# Fitting an antibody to N-acetyl-gamma-glutamyl-phosphate reductase

This site on a gammaproteobacterial N-acetyl-gamma-glutamyl-phosphate reductase mixes greasy helix and strand residues with charged side chains. A binder must cover the nonpolar surface without leaving buried polar groups unpartnered. All structures and binding outcomes here are computed, and none has been tested experimentally.

Target sequence: MLNTLIVGASGYAGAELVTYVNRHPDMTITALTVSAQSNDAGKLISDLHPQLKGIVDLPLQPMSDISEFSGGVDVVFLRHRA

Starting antibody Fv: VH: EVKLEESGGGLVQPGGSMKLSCAASGFPFSILDMDWVRQSPEKGLEWVAEIASKADGYAIHYAESVKGRFTVSRDDSKSSVYLQMNSLRAEDTGIYYCSGSSLNYWGQGTLVTVSA VL: QVVLTQSPGIMSASPGEKVTITCSASSSVSYMYWFQQKPGTSPKLWIYSTSNLASGVPARFRGSGSGTSYSLTISRMEAEDAATYYCQQYDDDSDTFGGGTKLEIK

Modelled complex:
Amino acid sequence: MLNTLIVGASGYAGAELVTYVNRHPDMTITALTVSAQSNDAGKLISDLHPQLKGIVDLPLQPMSDISEFSGGVDVVFLRHRA
Amino acid sequence: EVKLEESGGGLVQPGGSMKLSCAASGFPFSILDMDWVRQSPEKGLEWVAEIASKADGYAIHYAESVKGRFTVSRDDSKSSVYLQMNSLRAEDTGIYYCSGSSLNYWGQGTLVTVSA
Amino acid sequence: QVVLTQSPGIMSASPGEKVTITCSASSSVSYMYWFQQKPGTSPKLWIYSTSNLASGVPARFRGSGSGTSYSLTISRMEAEDAATYYCQQYDDDSDTFGGGTKLEIK
């Protein structure tokens, strides 16, 4: 079981990755993060991507709010470039 | 779980061309941003190029030192990213790494030597 | 474009010493990333988003900083920590790396 932390999760790439991890039998989503200055901090991923409502309703958290993870957490970085 | 393998390096004359390939496995390639990073003893690590995922419009960025000479591309059906290098110079000599997920995953590199 | 300046370029430390490596940015950045590289191997992500240790990184490592000033600290040097460390940043148009700090064991 891979516990996945997704960094920079709010955009379309984030929604695709969330969908992939949610459907994968050997993976789970640990947390979704955005930058501290993001207008999306505190929103649910499903608020930004309605296809996820009732499927993945996880909050987008500032990285500063994330408890330290030790052992067994995989990190996927999604950078937002134009 | 994620594996990146570069190929296509070798010896090339100044002014010549070379195409590098990177094959990926162990994760859904189409959702990852992919990068090329090179390394030489003189300059250390130097980012070269990025190509974004489909969801981010395949946006492409280059380091100023390679702009106009190098072209990055990807083929999601083959889980591969490529670097076409033209008008090669001695300063392009180095180990070229394929990297994914914003420099989180790295291959073992392929050596490019530009020498007469 | 942001220029990253690492200091020192090379240093030695005895086992048990505290080690501090600095990375100075020419303009403010939001986060700093650190990579460890040993001879004959690829770089490894070591510290992400300024202060988070990558998987498998010993707890003696710390990342800190903000704005233009960032550091990697080893609370007690171990022989296995001898390597080259690179800082790295991302902004709108480019990634840049620092010039590296080669850390040797005495």

Antibody residues are marked VH or VL and numbered sequentially along each chain; unmarked residues are the target's. Each mutant is built from and compared with the incumbent, the best design so far.

## 1. VH D33A and VL N52F

VH D33 has no steady target contact, and VL N52 grazes M63. Are VH D33A and VL N52F good or bad for predicted binding?

Good, and this mutant becomes the incumbent. VH A33 makes no steady contact either, while VL F52 packs against M63 and I66. An aromatic ring plausibly suits this greasy patch, though the paired replacements share the result.

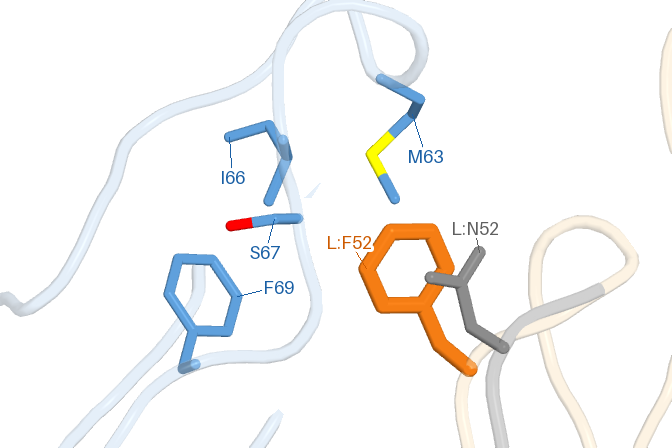
VL N52F near M63, I66, S67 and F69, with the old side chain gray, the new one orange and target residues blue. Throughout, dashed lines are the polar contacts of just the one model drawn; the description keeps to bonds found in a majority of the models.

## 2. VH D56S

VH D56, in CDR-H2, forms a salt bridge with R79. If we make VH D56S, do we lose predicted affinity?

Yes, it falls sharply, and the mutant has no reliable docked position. Serine cannot balance arginine's charge, so the salt bridge is probably an anchor.

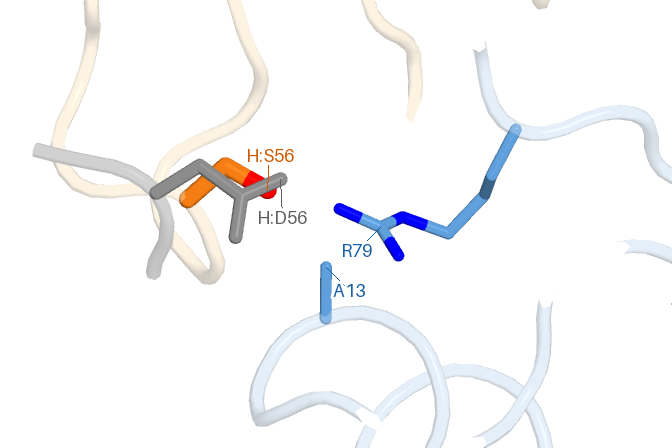
VH D56S near A13 and R79, overlaid on the incumbent's pose.

## 3. VH P28I and S102R

VH P28 rests on Y20 and F77. VH S102 lies against L78 and H80, hydrogen-bonding to the H80 backbone. Would VH P28I with VH S102R change modelled binding?

Yes, it weakens, and the pose becomes uncertain. Losing proline may loosen CDR-H1, or arginine may be too bulky and positive near R79; either could be responsible.

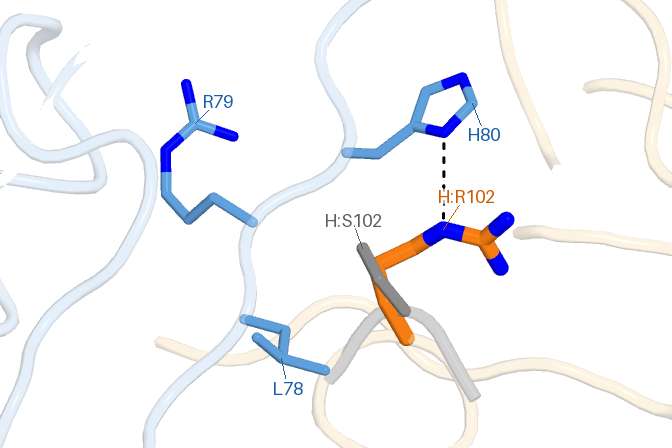
VH S102R near L78, R79 and H80.

## 4. VL S30G, Y90D, S94L and D95T

VL Y90 packs on H80 and makes a backbone hydrogen bond to R81. The other contacts are faint: VL S30 with Q37, VL S94 with R81, and VL D95 with H80 and R81. Would VL S30G, Y90D, S94L and D95T make a stronger or weaker candidate?

Neither; its predicted binding seems equivalent, and the incumbent stays. VL D90 still meets H80 but lacks the hydrogen bond, VL G30 has no steady contact, and VL L94 and T95 remain marginal. These positions appear tolerant, unless opposing effects cancel.

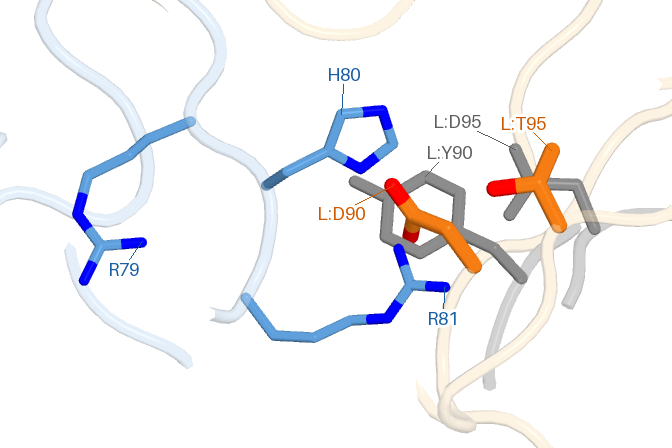
VL Y90D and D95T near R79, H80 and R81.

## 5. VH S102G

VH S102, in CDR-H3, packs on L78 and H80 and bonds to the H80 backbone. Is VH S102G good or bad for predicted binding?

Good, and it is carried forward. VH G102 forms a backbone-to-backbone hydrogen bond with L78, and VH E50 gains packing on R81. Removing the side chain probably lets the loop settle against the target's strand.

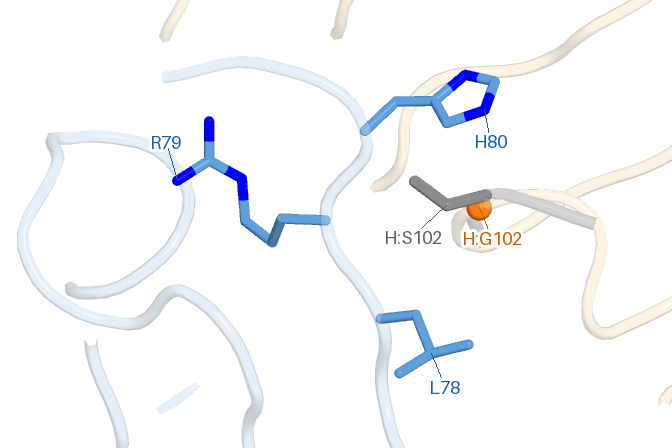
VH S102G near L78, R79 and H80.

## 6. VH P28M, I31F, G102S and N104L

VH P28 contacts Y20 and F77, and VH I31 contacts E16, L17 and Y20. VH G102 and N104 bond to the backbones of L78 and V76, respectively. Do VH P28M, I31F, G102S and N104L cost predicted affinity?

Yes, a great deal, and no dependable pose emerges. Serine undoes the previous gain, leucine's side chain cannot hydrogen-bond, and larger CDR-H1 residues may crowd the helix. Their individual shares are unknown.

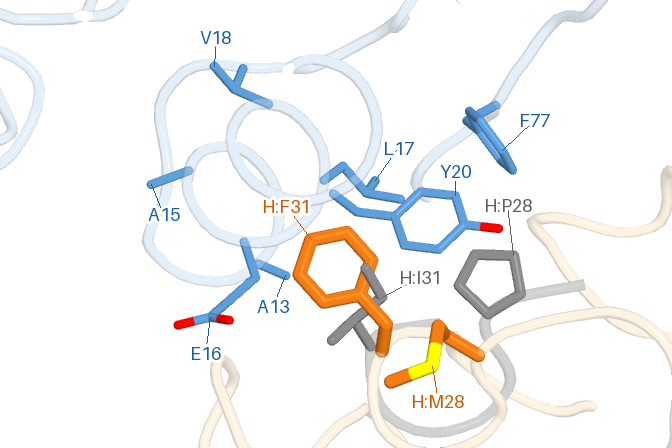
VH I31F and P28M near E16, L17, Y20 and F77, overlaid on the incumbent's pose.

## 7. VL D92S

VL D92, in CDR-L3, only brushes R81. Would VL D92S bind any differently from the incumbent?

No, essentially no differently in the prediction, so it is not adopted. Serine brushes R81 too, suggesting that this negative charge contributes little.

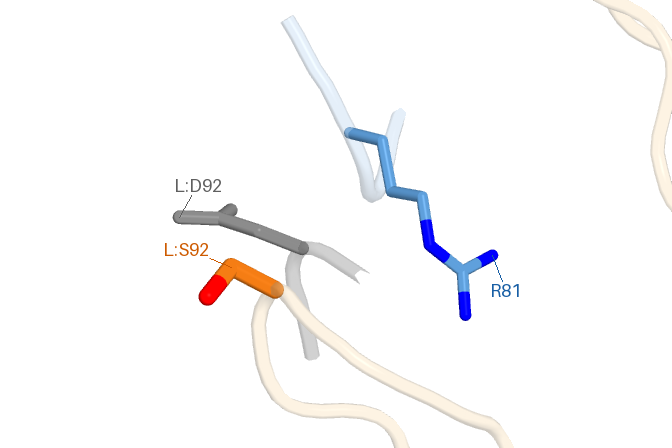
VL D92S near R81.

## 8. VH G102L

VH G102 shares a backbone hydrogen bond with L78. Would VH G102L be a stronger or weaker candidate?

Weaker, the model suggests. Leucine packs on L78, R79 and H80, but the hydrogen bond disappears, as does the packing of VH E50 on R81. Its bulk probably holds the backbones apart.

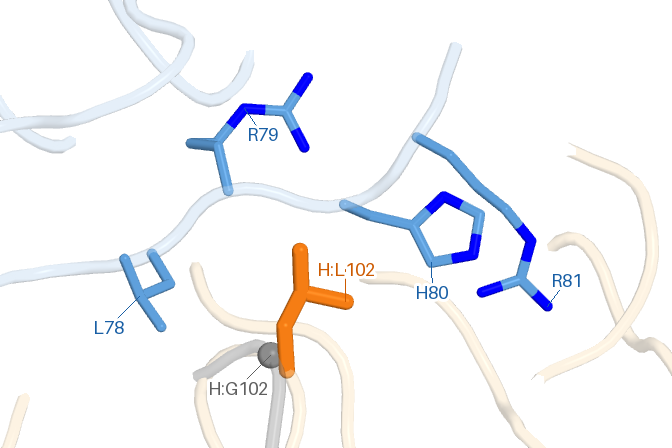
VH G102L near L78, R79, H80 and R81.

## 9. VH L32P, D35E, L103F and VL D92E

VH L32 packs on L17 and F77, while VH D35 has no steady contact. VH L103 skims H80, and VL D92 skims R81. Are VH L32P, D35E and L103F with VL D92E good or bad for predicted binding?

Very bad, and the complex cannot be placed with confidence. Proline could distort CDR-H1 and remove a hydrophobic contact, but the other replacements may also contribute.

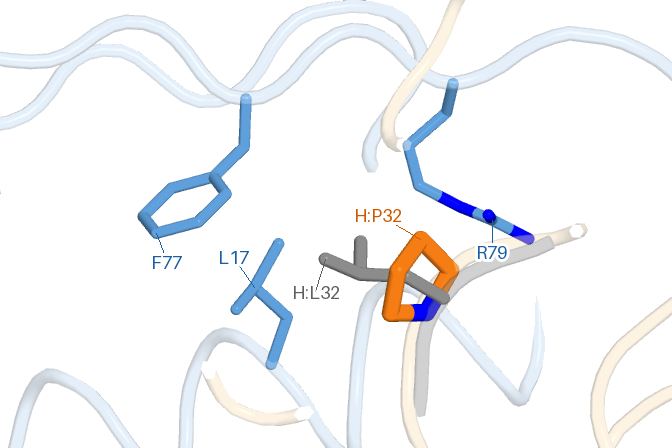
VH L32P near L17, F77 and R79.

## 10. VH L103P and VL Y33H, Y48F, D91S

Framework residue VL Y48 covers L5, V76 and L78. VH L103 grazes H80, VL Y33 grazes L78, and VL D91 has no steady contact. If we make VH L103P with VL Y33H, Y48F and D91S, do we lose predicted affinity?

Yes, it drops steeply. VH P103 and VL H33 pack on L78, VL F48 trades L78 for V73, and VL S91 brushes R81. VH S101 gains a backbone-to-backbone bond with L78, but contacts vanish between VH P28 and F77, VH I31 and E16, and VH L32 and L17. The interface seems to shift at the expense of CDR-H1, with no single replacement clearly responsible.

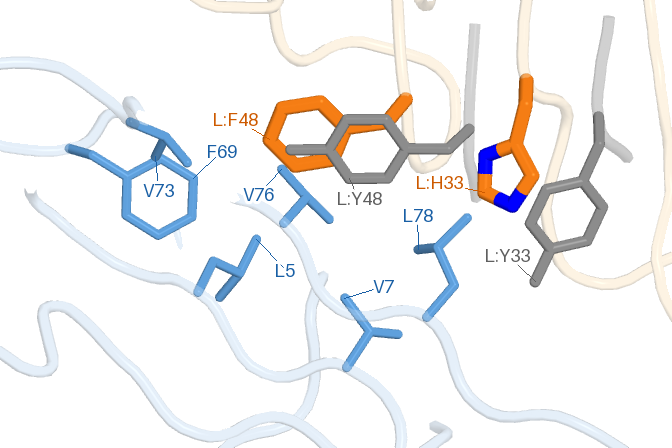
VL Y48F and Y33H near L5, V73, V76 and L78.

## 11. VH S101N

VH S101 hydrogen-bonds to the L78 backbone. Would VH S101N change modelled binding?

Yes, it strengthens, giving a new incumbent. VH N101 bonds to the backbones of both V76 and L78 and packs on F77. Its longer amide, both donor and acceptor, seems well matched to this strand's exposed backbone.

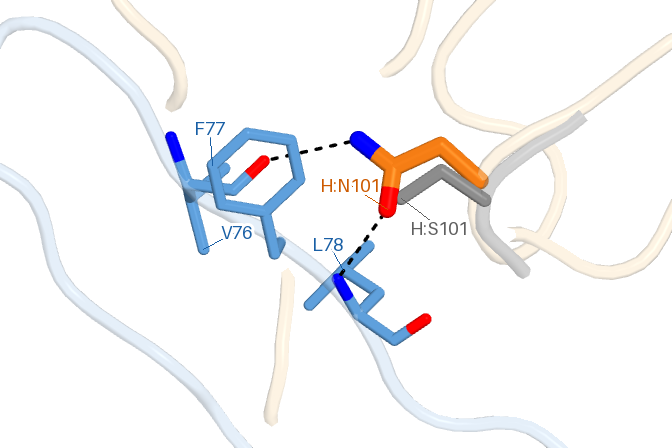
VH S101N near V76, F77 and L78.

## 12. VH G102L

With VH N101 beside it, VH G102 only lightly touches L78 and H80. Would VH G102L now be a stronger or weaker candidate?

Much weaker, by prediction. Leucine again packs on L78, R79 and H80, so extra contact is no guarantee of benefit. Glycine's value probably lies in its small size and backbone freedom.

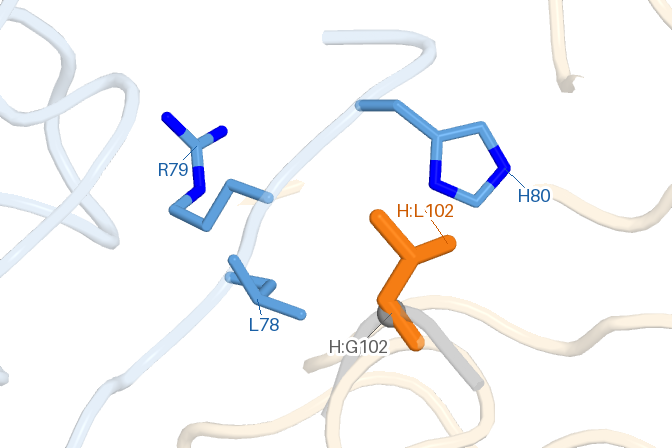
VH G102L near L78, R79 and H80.

## 13. VL D92S

VL D92 now makes a backbone hydrogen bond to R81. Is VL D92S good or bad for predicted binding here?

Neither, and the incumbent stands. Serine only grazes R81, but VL D91 picks up a backbone bond to it, which may compensate.

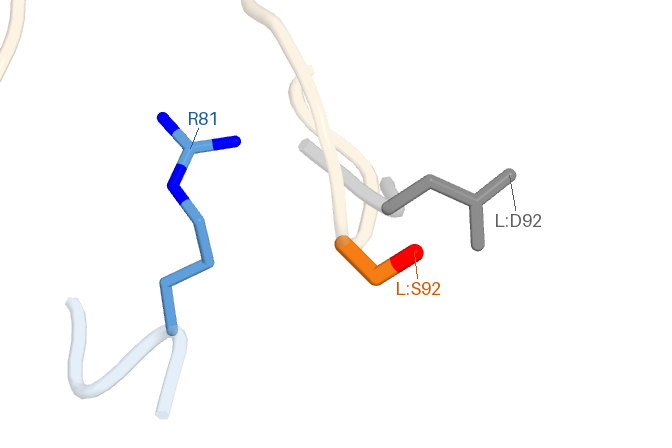
VL D92S near R81.

## 14. VL F52N

VL F52, in CDR-L2, packs against M63 and I66. If we restore asparagine with VL F52N, do we lose predicted affinity?

Yes, it falls. Asparagine makes only glancing contact with M63, I66 and S67, and a new hydrogen bond from VL D95 to H80 does not make up the loss. This isolates phenylalanine's benefit, which likely comes from burying nonpolar surface.

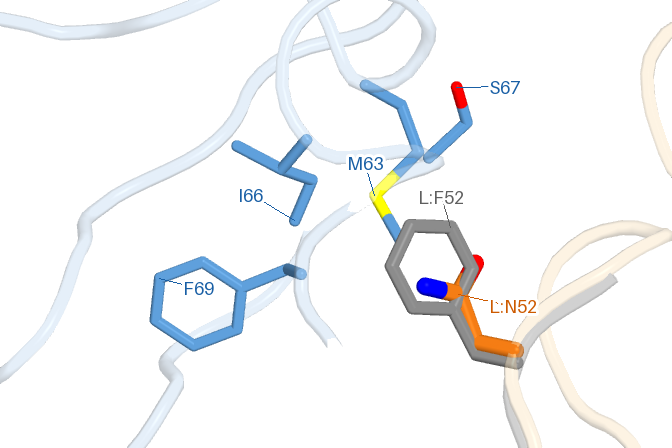
VL F52N near M63, I66, S67 and F69.

## 15. VL D93L

VL D93 sits at the fringe of R81. Would VL D93L alter modelled binding?

No, it is essentially unchanged, and the incumbent remains. Leucine is equally peripheral. VH A55 gains packing on E16, VH L103 on H80, and VL D91 a backbone bond to R81; why these bring no benefit is unclear.

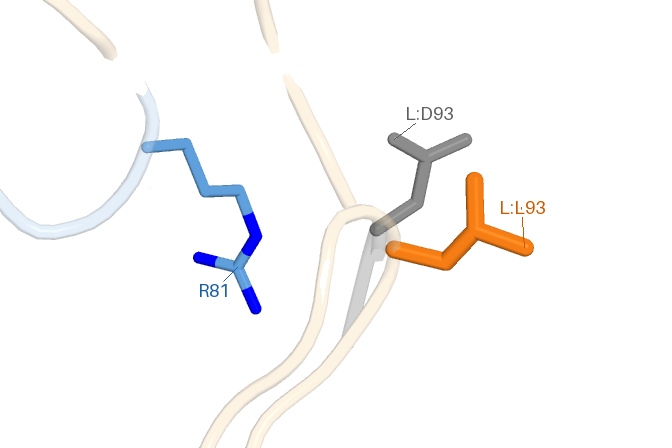
VL D93L near R81.

## 16. VH I31L and VL Y90N, D92S, D95W

VH I31 packs on E16, L17 and Y20. VL Y90 packs on H80 and bonds to the R79 backbone. At R81, VL D92 makes a backbone hydrogen bond, while VL D95 packs and forms a salt bridge. Would VH I31L with VL Y90N, D92S and D95W make a stronger or weaker candidate?

Stronger, the prediction suggests, and it becomes the incumbent. VH L31 keeps the same partners, VL N90 packs on and hydrogen-bonds to H80, and VL W95 lies against H80 and R81. VL S92 only brushes R81, while VL D93 takes over the salt bridge and backbone bond. VH A55 loses Y12. Broader packing with charge pairing preserved may explain the gain, though no replacement can be credited alone.

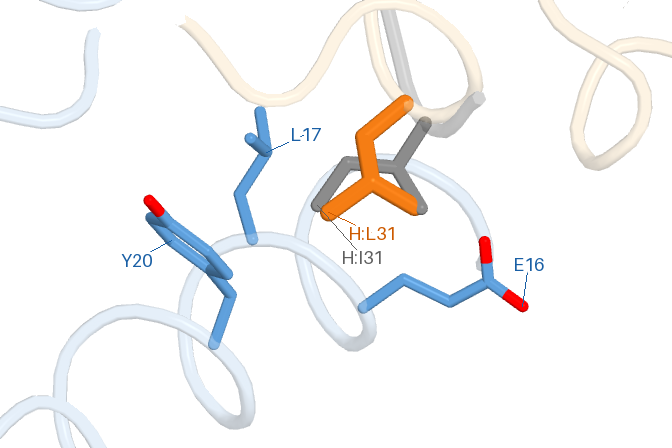
VH I31L near E16, L17 and Y20.

## What this target wants

Mutant 16 is the best design overall, with a confidently modelled interface and predicted binding far better than at the start. It carries VH I31L, D33A, S101N and S102G, and VL N52F, Y90N, D92S and D95W.

Final sequence: VH: EVKLEESGGGLVQPGGSMKLSCAASGFPFSLLAMDWVRQSPEKGLEWVAEIASKADGYAIHYAESVKGRFTVSRDDSKSSVYLQMNSLRAEDTGIYYCSGNGLNYWGQGTLVTVSA VL: QVVLTQSPGIMSASPGEKVTITCSASSSVSYMYWFQQKPGTSPKLWIYSTSFLASGVPARFRGSGSGTSYSLTISRMEAEDAATYYCQQNDSDSWTFGGGTKLEIK

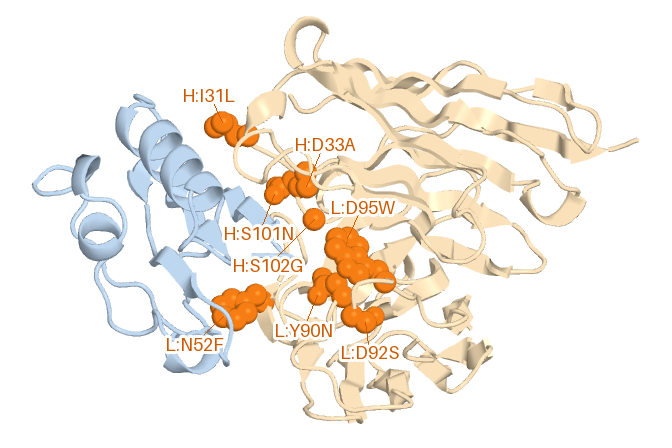
The final complex, with the target pale blue, the binder pale orange and side chains that differ from the start as orange spheres.

Along the V76–L78 strand, the predictions favor backbone hydrogen bonding: asparagine at VH 101, glycine at VH 102, and the retained VH N104. They favor phenylalanine at VL 52 over M63, I66 and F69, and aspartate at VH 56 opposite R79.

Other support is less directly tested. Nonpolar VH P28, L31 and L32 cover the patch around L17, Y20 and F77, while VL Y48 covers L5, V76 and L78. VH E50 and VL D93 pair with R81, and VL N90 and W95 meet H80, although CDR-L3 tolerates considerable variation.

The predictions argue against bulk at VH 102, a small polar residue at VL 52, and losing the charge at VH 56. More tentatively, they discourage proline at VH 32 or 103, and replacements that disturb CDR-H1 packing.